A methionine on a loop of the target, a GAF domain-containing protein, lies amid the site explored here, with a short helical stretch and other loops around it. The binder is a nanobody, numbered sequentially along its chain rather than by an antibody scheme. All structures and binding changes are computed from modelled interfaces, not measured.

Target sequence: MGIYDVDFERGLVVNIAWSGYSAPSQPAFPMTQGLTARAIAGVRTVNAGNVADDSGYMTTFDSTRAEIIVPVLAHGHGDLVIGTLDVESEHLNAFDADAQALLEECARVLEAFWAESRLR

Starting nanobody: QVQLQESGGGLVQAGGSLRLSCAASGTISSLKWSGWYRQAPGKEREFVATIFDTGRTYYADSVKGRFTISRDNAKNTVYLQMNSLKPEDTAVYYCAVNDDWDINYIYWGQGTQVTVSS

In silico complex, binder last:
């Protein structure tokens, strides 16, 4: 699981926290790349139950089979994406509706934290 | 198989304006995003602006409020309106577009020079 910040000066998504076996192999990448770009463009969760079905998919880990990306929005700015939650799994269809709902709730908590802390 | 033709660069005094254009042609499926990047001598290429197929726009902090990205879907052309130009904006400006969200289908223009004199 990774938490990413959108660095508008560089146009990158930058890992600021993670959990799992190891740190992300690509801790910064363009905000226009991969499933992250789709989540930013649409301002909505992207839940890929099988990443092999997506042309041009870029993975942090070679063993990834499923990935879910949840946008984190700027408080009081409507649909401005300022970060993402990014969770990868070795298991197909790892993120069901309940998992997605939990991660979306986590994103709302991050939004409140960032607004209070001015981390963004 | 996408070709990009940039235009609109040039020499301008500080405080002035320029409008860059980037016309895409060739075999185009679905442009998912279009963007502008710039590179000054001795520096790395840096992000300037992006427009997604959803119409959402993002800007580098250094240009926000001064530059506006837009597109004309009928012409497959993306524009960068640059106002209140500063000497620090001097760079070669590159257009980039992505067809089909695939990192293997990112196309780059050859660049257009923008020079802002003080």
């Amino acid at each position: 699981m990774g938490i990413y910040d959108v660095d508008f000066e560089r146009g990158l998504v930058v890992n600021i926290a993670w959990s799992g076996y190891s740190a992300p192999s690509q801790p910064a990448f363009p905000m226009t790349q991969g499933l992250t770009a789709r989540a930013i463009a649409g301002v909505r969760t992207v839940n890929a139950g099988n990443v092999a079905d997506d042309s041009g998919y870029m993975t942090t880990f070679d063993s990834t089979r499923a990935e879910i990306i949840v946008p984190v929005l700027a408080h009081g700015h409507g649909d401005l994406v300022i970060g993402t939650l990014d969770v990868e799994s070795e298991h197909l269809n790892a993120f069901d509706a309940d998992a997605q709902a939990l991660l979306e709730e986590c994103a709302r908590v991050l939004e409140a934290f960032w607004a209070e802390s001015r981390l963004r | 198989q996408v070709q990009l033709q940039e235009s609109g660069g040039g020499l301008v005094q500080a405080g002035g304006s320029l409008r860059l254009s980037c016309a895409a042609s060739g075999t185009i499926s679905s442009l998912k995003w279009s963007g502008w990047y710039r590179q000054a001598p001795g520096k790395e290429r840096e992000f300037v602006a992006t427009i997604f197929d959803t119409g959402r726009t993002y800007y580098a902090d250094s240009v926000k409020g001064r530059f506006t990205i837009s597109r004309d879907n009928a012409k497959n052309t993306v524009y960068l309106q640059m106002n209140s130009l500063k000497p620090e904006d001097t760079a070669v400006y590159y257009c980039a577009v992505n067809d089909d969200w695939d990192i293997n289908y990112i196309y780059w223009g050859q660049g257009t020079q923008v020079t802002v004199s003080s």

That methionine is the target's M31. In the starting model, the binder's CDR2 covers it with F52 and Y58, while T54 and R56 hydrogen-bond to the backbone of the target's helical A41. The binder's W33, in CDR1, meets target T32, and its CDR3 lays W101 against target A37 and R38. Each variant is built on the best design so far, called the template, and compared with it. All edits are in the binder.

Would D99E/N104D/I106T make the binder better?

Prediction: Probably yes, by a large margin. None of these CDR3 positions holds a steady contact with the target before or after. Nearby, the binder's I103 gains a backbone hydrogen bond to target Q33, so the edits may help indirectly by settling the loop, though none can be credited alone. This variant becomes the template.

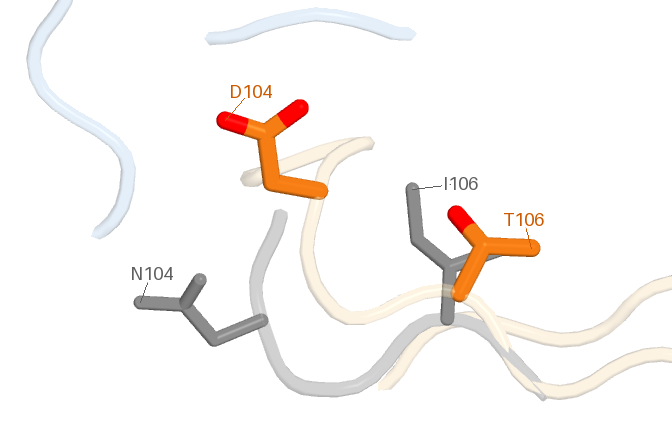
N104D and I106T, with the old binder laid onto the new pose, old side chains gray and new ones orange; target residues, blue in the close-ups, are too distant to appear here. The close-ups each come from a single predicted structure, whose polar contacts are dashed; some don't hold up in repeat predictions, and the text doesn't count them.

Suppose someone claims that T54S/Y58V would impair recognition of the target. Is that true?

Prediction: True; recognition suffers greatly, and no reliable pose emerges. In the template, the binder's Y58 rests against target F8, M31, I40 and L80 and hydrogen-bonds to the V81 backbone. Valine has neither that reach nor a hydroxyl. Serine keeps the hydroxyl of binder T54 but drops a methyl group that may help it sit against target A41.

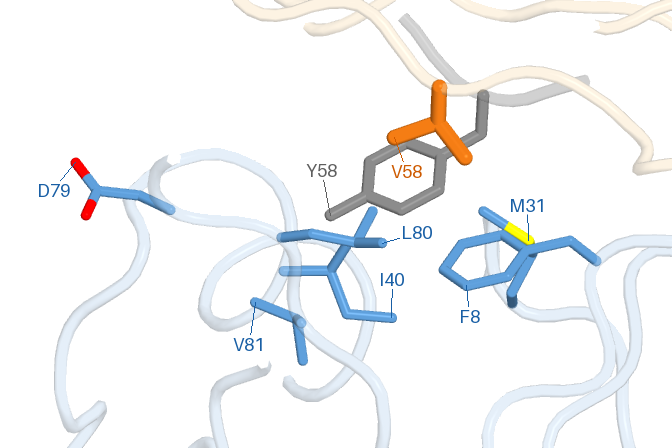
Y58V beside target F8, M31, I40, L80 and V81.

Should Y59N/D100P/I103L go into the affinity-maturation round?

Prediction: No; it seems to undermine binding severely, leaving no trustworthy placement. The binder's Y59 only grazes target F8, and its D100 grazes target S55 and G56. Binder I103 does more, leaning on target P30 and Q33. Proline's backbone restriction and leucine's different branching could each disturb CDR3.

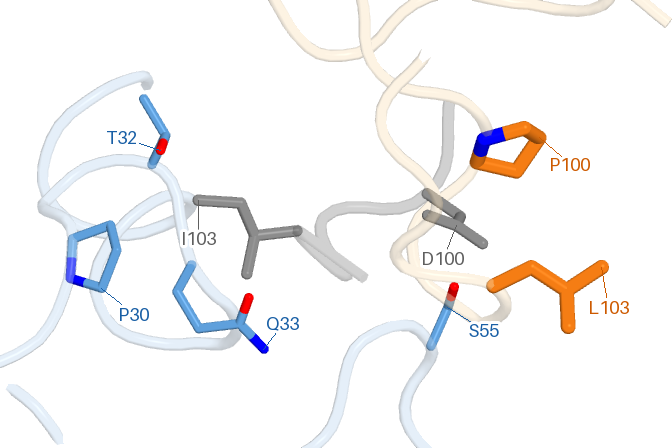
I103L and D100P, laid onto the template's pose, near target P30, T32, Q33 and S55.

How does binding shift, if at all, with F52R/T54S?

Prediction: It shifts far downward, with no convincing complex. The binder's F52 normally lies on target M31, T32, I40 and A41, a mostly nonpolar patch where arginine's charge is probably hard to accommodate. T54S also appears in an earlier large loss, so the blame cannot be divided.

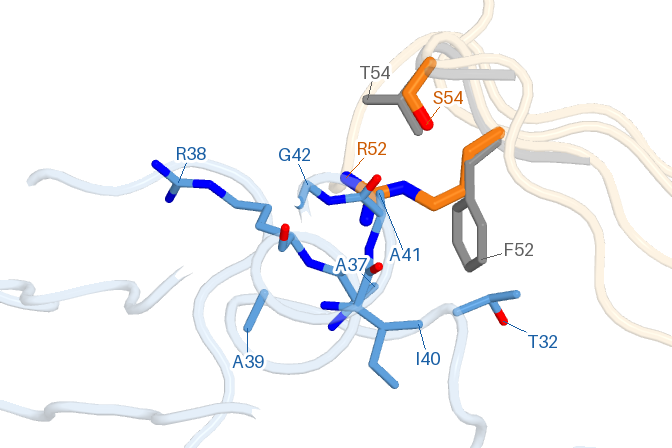
F52R and T54S, laid onto the template's pose, by target T32, A37, I40 and A41.

Should W33Y/I103P/T106A be considered a gain-of-binding variant?

Prediction: No, it loses binding, though a pose survives. Tyrosine at binder position 33 still touches target T32 but lacks tryptophan's hydrogen bond to its backbone. Proline at 103, which has no amide hydrogen, stays against target Q33 while losing the backbone bond to it and the contact with target P30. Binder position 106 remains out of steady contact.

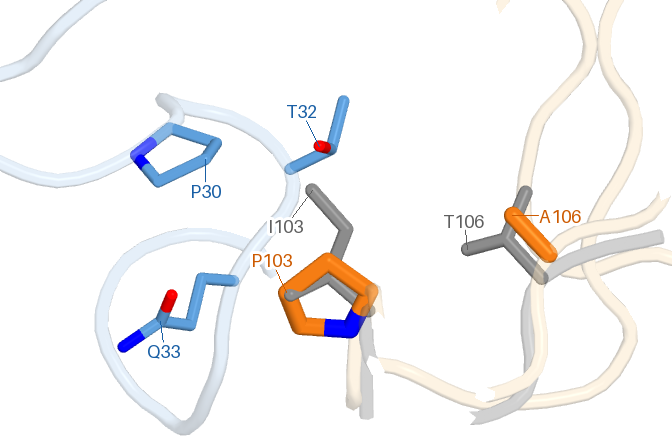
I103P and T106A, with target P30, T32 and Q33.

Would F52G/T54I/Y59E improve the binder?

Prediction: Probably not; it looks much worse, and the model cannot place it reliably. Glycine removes the ring that covers target M31 and I40, while isoleucine removes the hydroxyl available to the backbone of target A41. Glutamate adds a charge at the edge, near target F8.

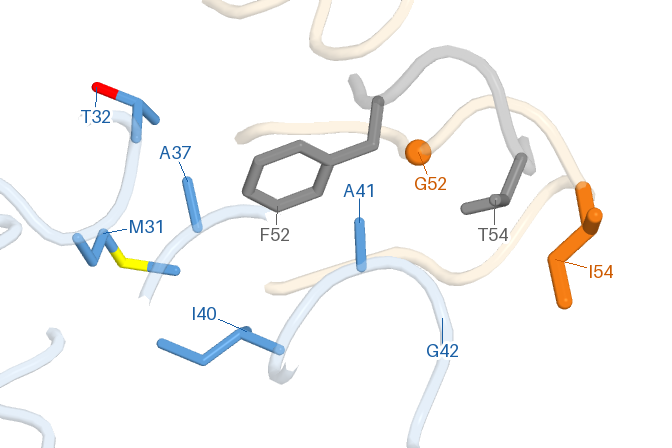
F52G and T54I near target M31, T32, I40 and A41.

Y58A/Y59F/W101R would impair recognition of the target: true or false?

Prediction: True, and severely, with no dependable pose. Alanine gives up most of the binder's Y58 side chain. In CDR3, W101 lies across target G34, A37 and R38, with a bond between its backbone and that of G34. Arginine would replace this broad ring with a positive charge near target R38, plausibly a poor match. Y59F merely removes a peripheral hydroxyl.

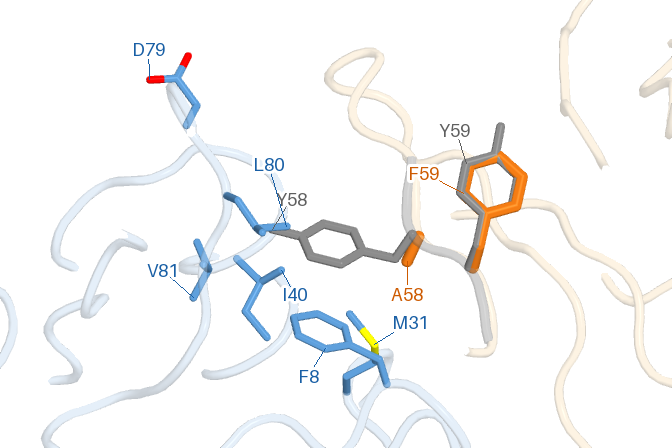
Y58A and Y59F, laid onto the template's pose, near target F8, M31, I40, L80 and V81.

Does F52W/Y59A/D100G belong in the affinity-maturation round?

Prediction: No; it seems to weaken binding. Tryptophan covers the same target residues as phenylalanine, and alanine still brushes target F8, while glycine loses the light touch on target S55 and G56. The binder's F47 gains contact with target M31, but its W33 loses the hydrogen bond to target T32. The larger ring seems to fit, perhaps at a cost to its neighbour.

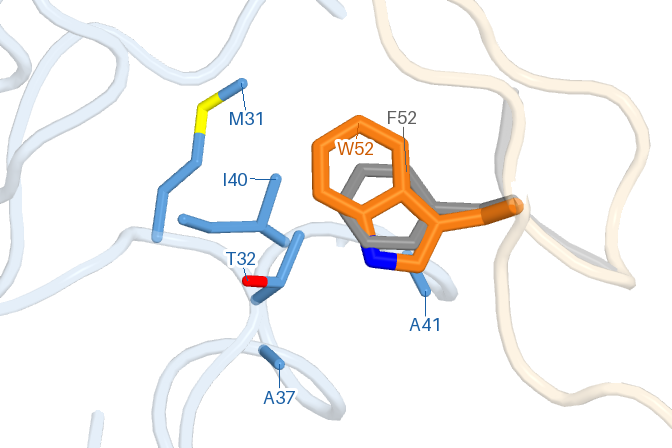
F52W with target M31, T32, A37, I40 and A41.

Which way does binding move, if at all, with W33Y/D104N?

Prediction: It moves sharply downward. Tyrosine touches target T32 and A37 without the backbone hydrogen bond, and the restored asparagine just reaches target M58. The pose shifts, giving the binder's T50, F52 and N98 new contacts but stripping its framework residues A60, D61 and S62 of their hold on target E9. The new contacts apparently do not compensate.

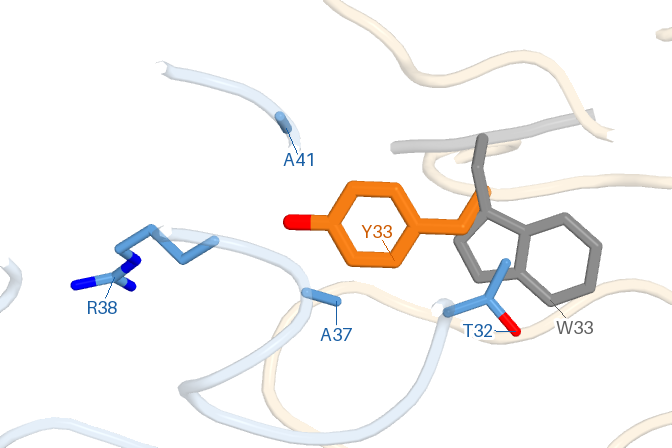
W33Y with target T32, A37, R38 and A41.

Does Y58K/W101Y count as a gain-of-binding variant?

Prediction: No, it loses binding heavily and yields no credible pose. Lysine brings a flexible, charged chain to the greasy cluster of target F8, M31, I40 and L80. Tyrosine keeps position 101 aromatic but offers less surface to the target's helix. Its own effect is unknown, since every edit at 101 comes with one at 58.

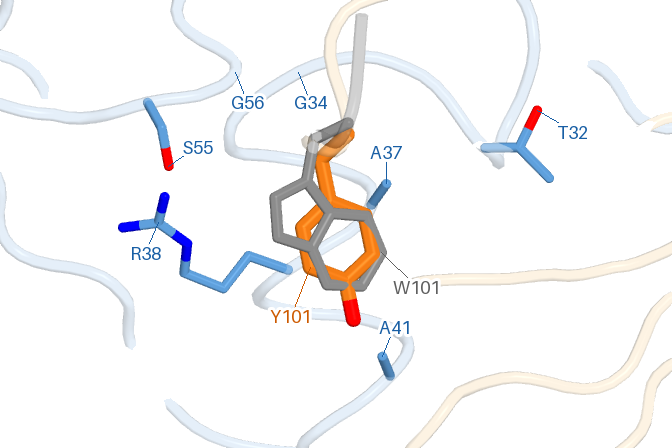
W101Y near target G34, A37, R38 and A41.

Would F52L/D100E make a better binder?

Prediction: Probably not; it looks far worse, without a reliable placement. Leucine is hydrophobic but lacks phenylalanine's flat face, so the patch around target M31 and I40 may need shape as well as greasiness. The longer acid at binder position 100, beside target S55, could also contribute.

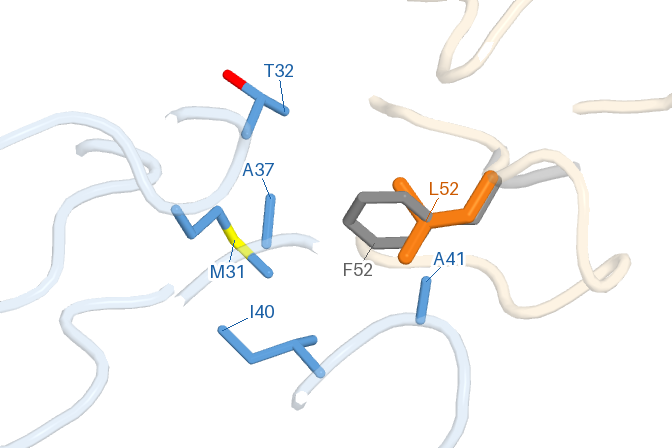
F52L, laid onto the template's pose, with target M31, T32, I40 and A41.

Is it true that D53Y/D102N would impair recognition of the target?

Prediction: Not true; recognition improves. Tyrosine at 53 in CDR2 only skims target A41, as aspartate does. Asparagine at 102 in CDR3 settles against target G56, whereas aspartate just brushes target Q33, and the binder's W101 extends its contact to target A41. Removing negative charge may let these loops sit more snugly, though neither edit is tested alone. This variant becomes the template.

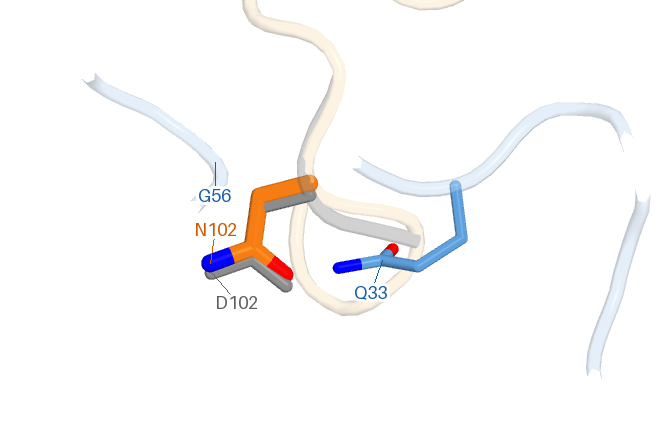
D102N with target Q33 and G56.

Should W33Y/N102D enter the affinity-maturation round?

Prediction: No; it seems to undermine binding badly. The restored aspartate rests on target Y57 instead of G56, and tyrosine again lacks the bond to the backbone of target T32. The binder's R56 gains packing against target A41, but its A60, D61 and S62 let go of target E9. Every variant with W33Y misses that T32 bond and fares worse, suggesting that tryptophan's ring NH matters.

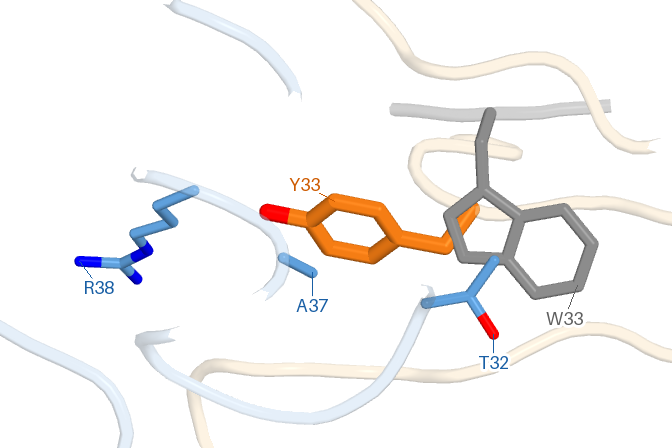
W33Y near target T32, A37 and R38.

What happens to binding with T50R/Y53W/Y59F?

Prediction: It falls steeply, and no trustworthy pose remains. The binder's T50, Y53 and Y59 only lightly touch target T32, A41 and F8 respectively, so lost contacts explain little. A long, charged arginine at 50 may crowd the middle of the interface, or the bulkier ring at 53 may fit poorly.

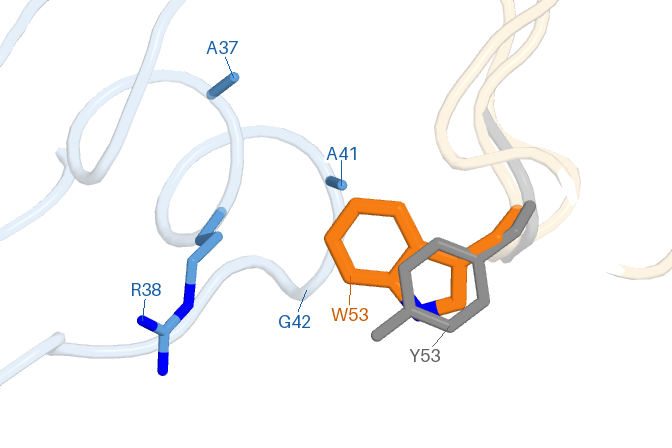
Y53W, laid onto the template's pose, beside target A37, R38, A41 and G42.

Is F52R/I103V a gain-of-binding variant?

Prediction: No, it loses a great deal, with no convincing complex. Valine shortens the side chain lying on target P30 and Q33. Arginine at 52 now accompanies a large loss with different partner edits, strengthening the inference that charge does not suit the patch around target M31 and I40.

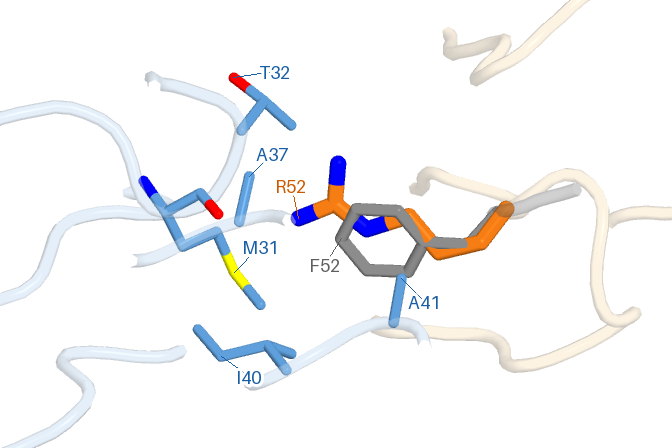
F52R, laid onto the template's pose, among target M31, T32, A37, I40 and A41.

Would W33V/D100E make the binder better?

Prediction: Probably not; it looks much worse. Valine touches target T32, but its side chain cannot hydrogen-bond. In this template the binder's D100 makes a backbone hydrogen bond to target S55, whereas glutamate keeps no steady contact. The damage seems to spread: binder F52 leaves target T32, and binder A60 and S62 lose contacts with target E9.

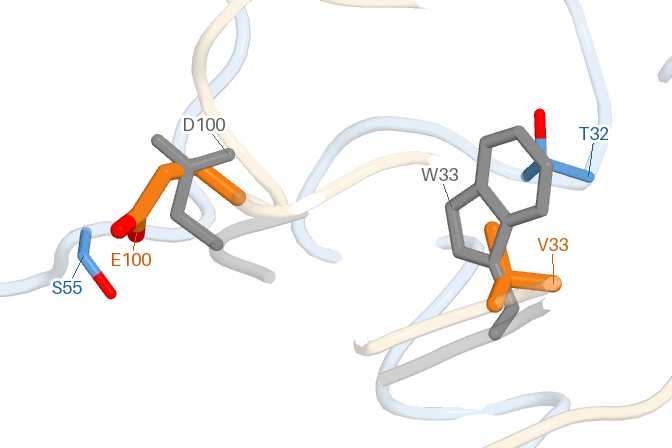
W33V and D100E with target T32 and S55.

T50F/T54D/Y58N would impair recognition of the target. True?

Prediction: True; recognition is greatly impaired, and the pose is uncertain. Phenylalanine adds bulk near target T32. Aspartate, normally unable to donate a hydrogen bond, replaces the threonine bonded to the backbone of target A41. Asparagine is polar and probably too short to fill tyrosine's place between target F8 and V81.

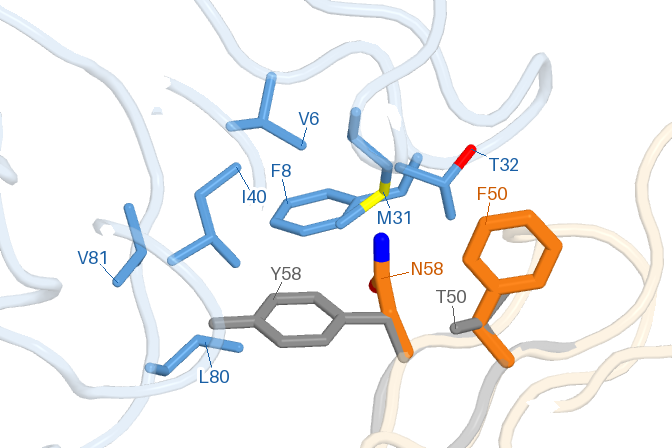
Y58N and T50F, laid onto the template's pose, near target F8, M31, T32, I40, L80 and V81.

Should F52Q/Y58G/D100E go forward for affinity maturation?

Prediction: No; it seems to undermine binding severely, leaving no dependable pose. Both binder rings covering target M31 and I40 disappear, replaced by a polar amide and by no side chain at all. D100E also alters the residue bonded to target S55.

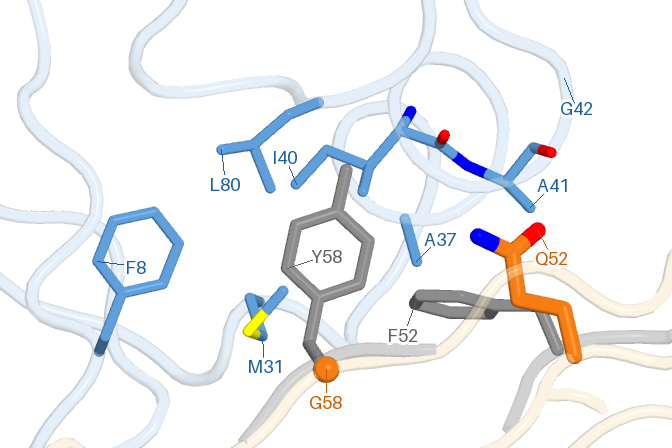
F52Q and Y58G, laid onto the template's pose, with target F8, M31, I40, A41 and L80.

The best design overall carries D99E/N104D/I106T and D53Y/D102N. It is predicted to bind far better than the starting nanobody, and its interface is modelled with confidence.

Final nanobody: QVQLQESGGGLVQAGGSLRLSCAASGTISSLKWSGWYRQAPGKEREFVATIFYTGRTYYADSVKGRFTISRDNAKNTVYLQMNSLKPEDTAVYYCAVNEDWNIDYTYWGQGTQVTVSS

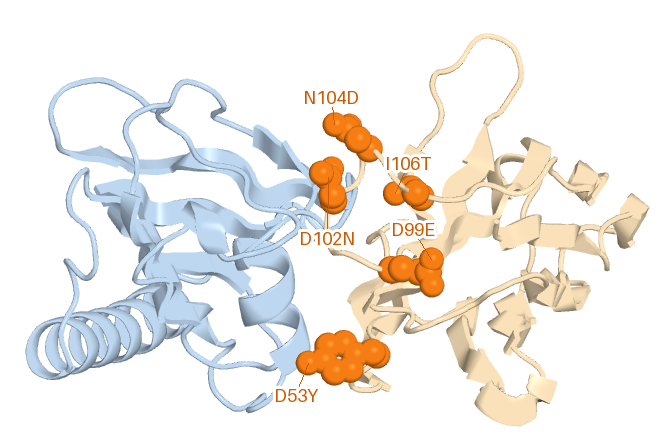
The whole final complex, with the target pale blue, the binder pale orange and side chains that differ from the start as orange spheres.

For this target, the predictions favor an aromatic core in the binder: F52 over target M31 and I40, Y58 reaching from target F8 to the V81 backbone, W33 hydrogen-bonded to target T32, and W101 along the helix. Around it, they favor keeping the hydroxyl-bearing T54 at target A41, R56 in its salt bridge with target D79, I103 on target P30 and Q33, and binder residues 60 to 62 against target E9. The predicted gains come from combined edits at the rim, mostly in CDR3, which leave that core intact.

The predictions disfavor small or charged replacements at binder positions 52 and 58, tyrosine or valine at 33, bulk at 50, and proline, glycine or glutamate at 100. Because every variant combines edits, these preferences remain inferences, strongest where losses recur with different partner edits.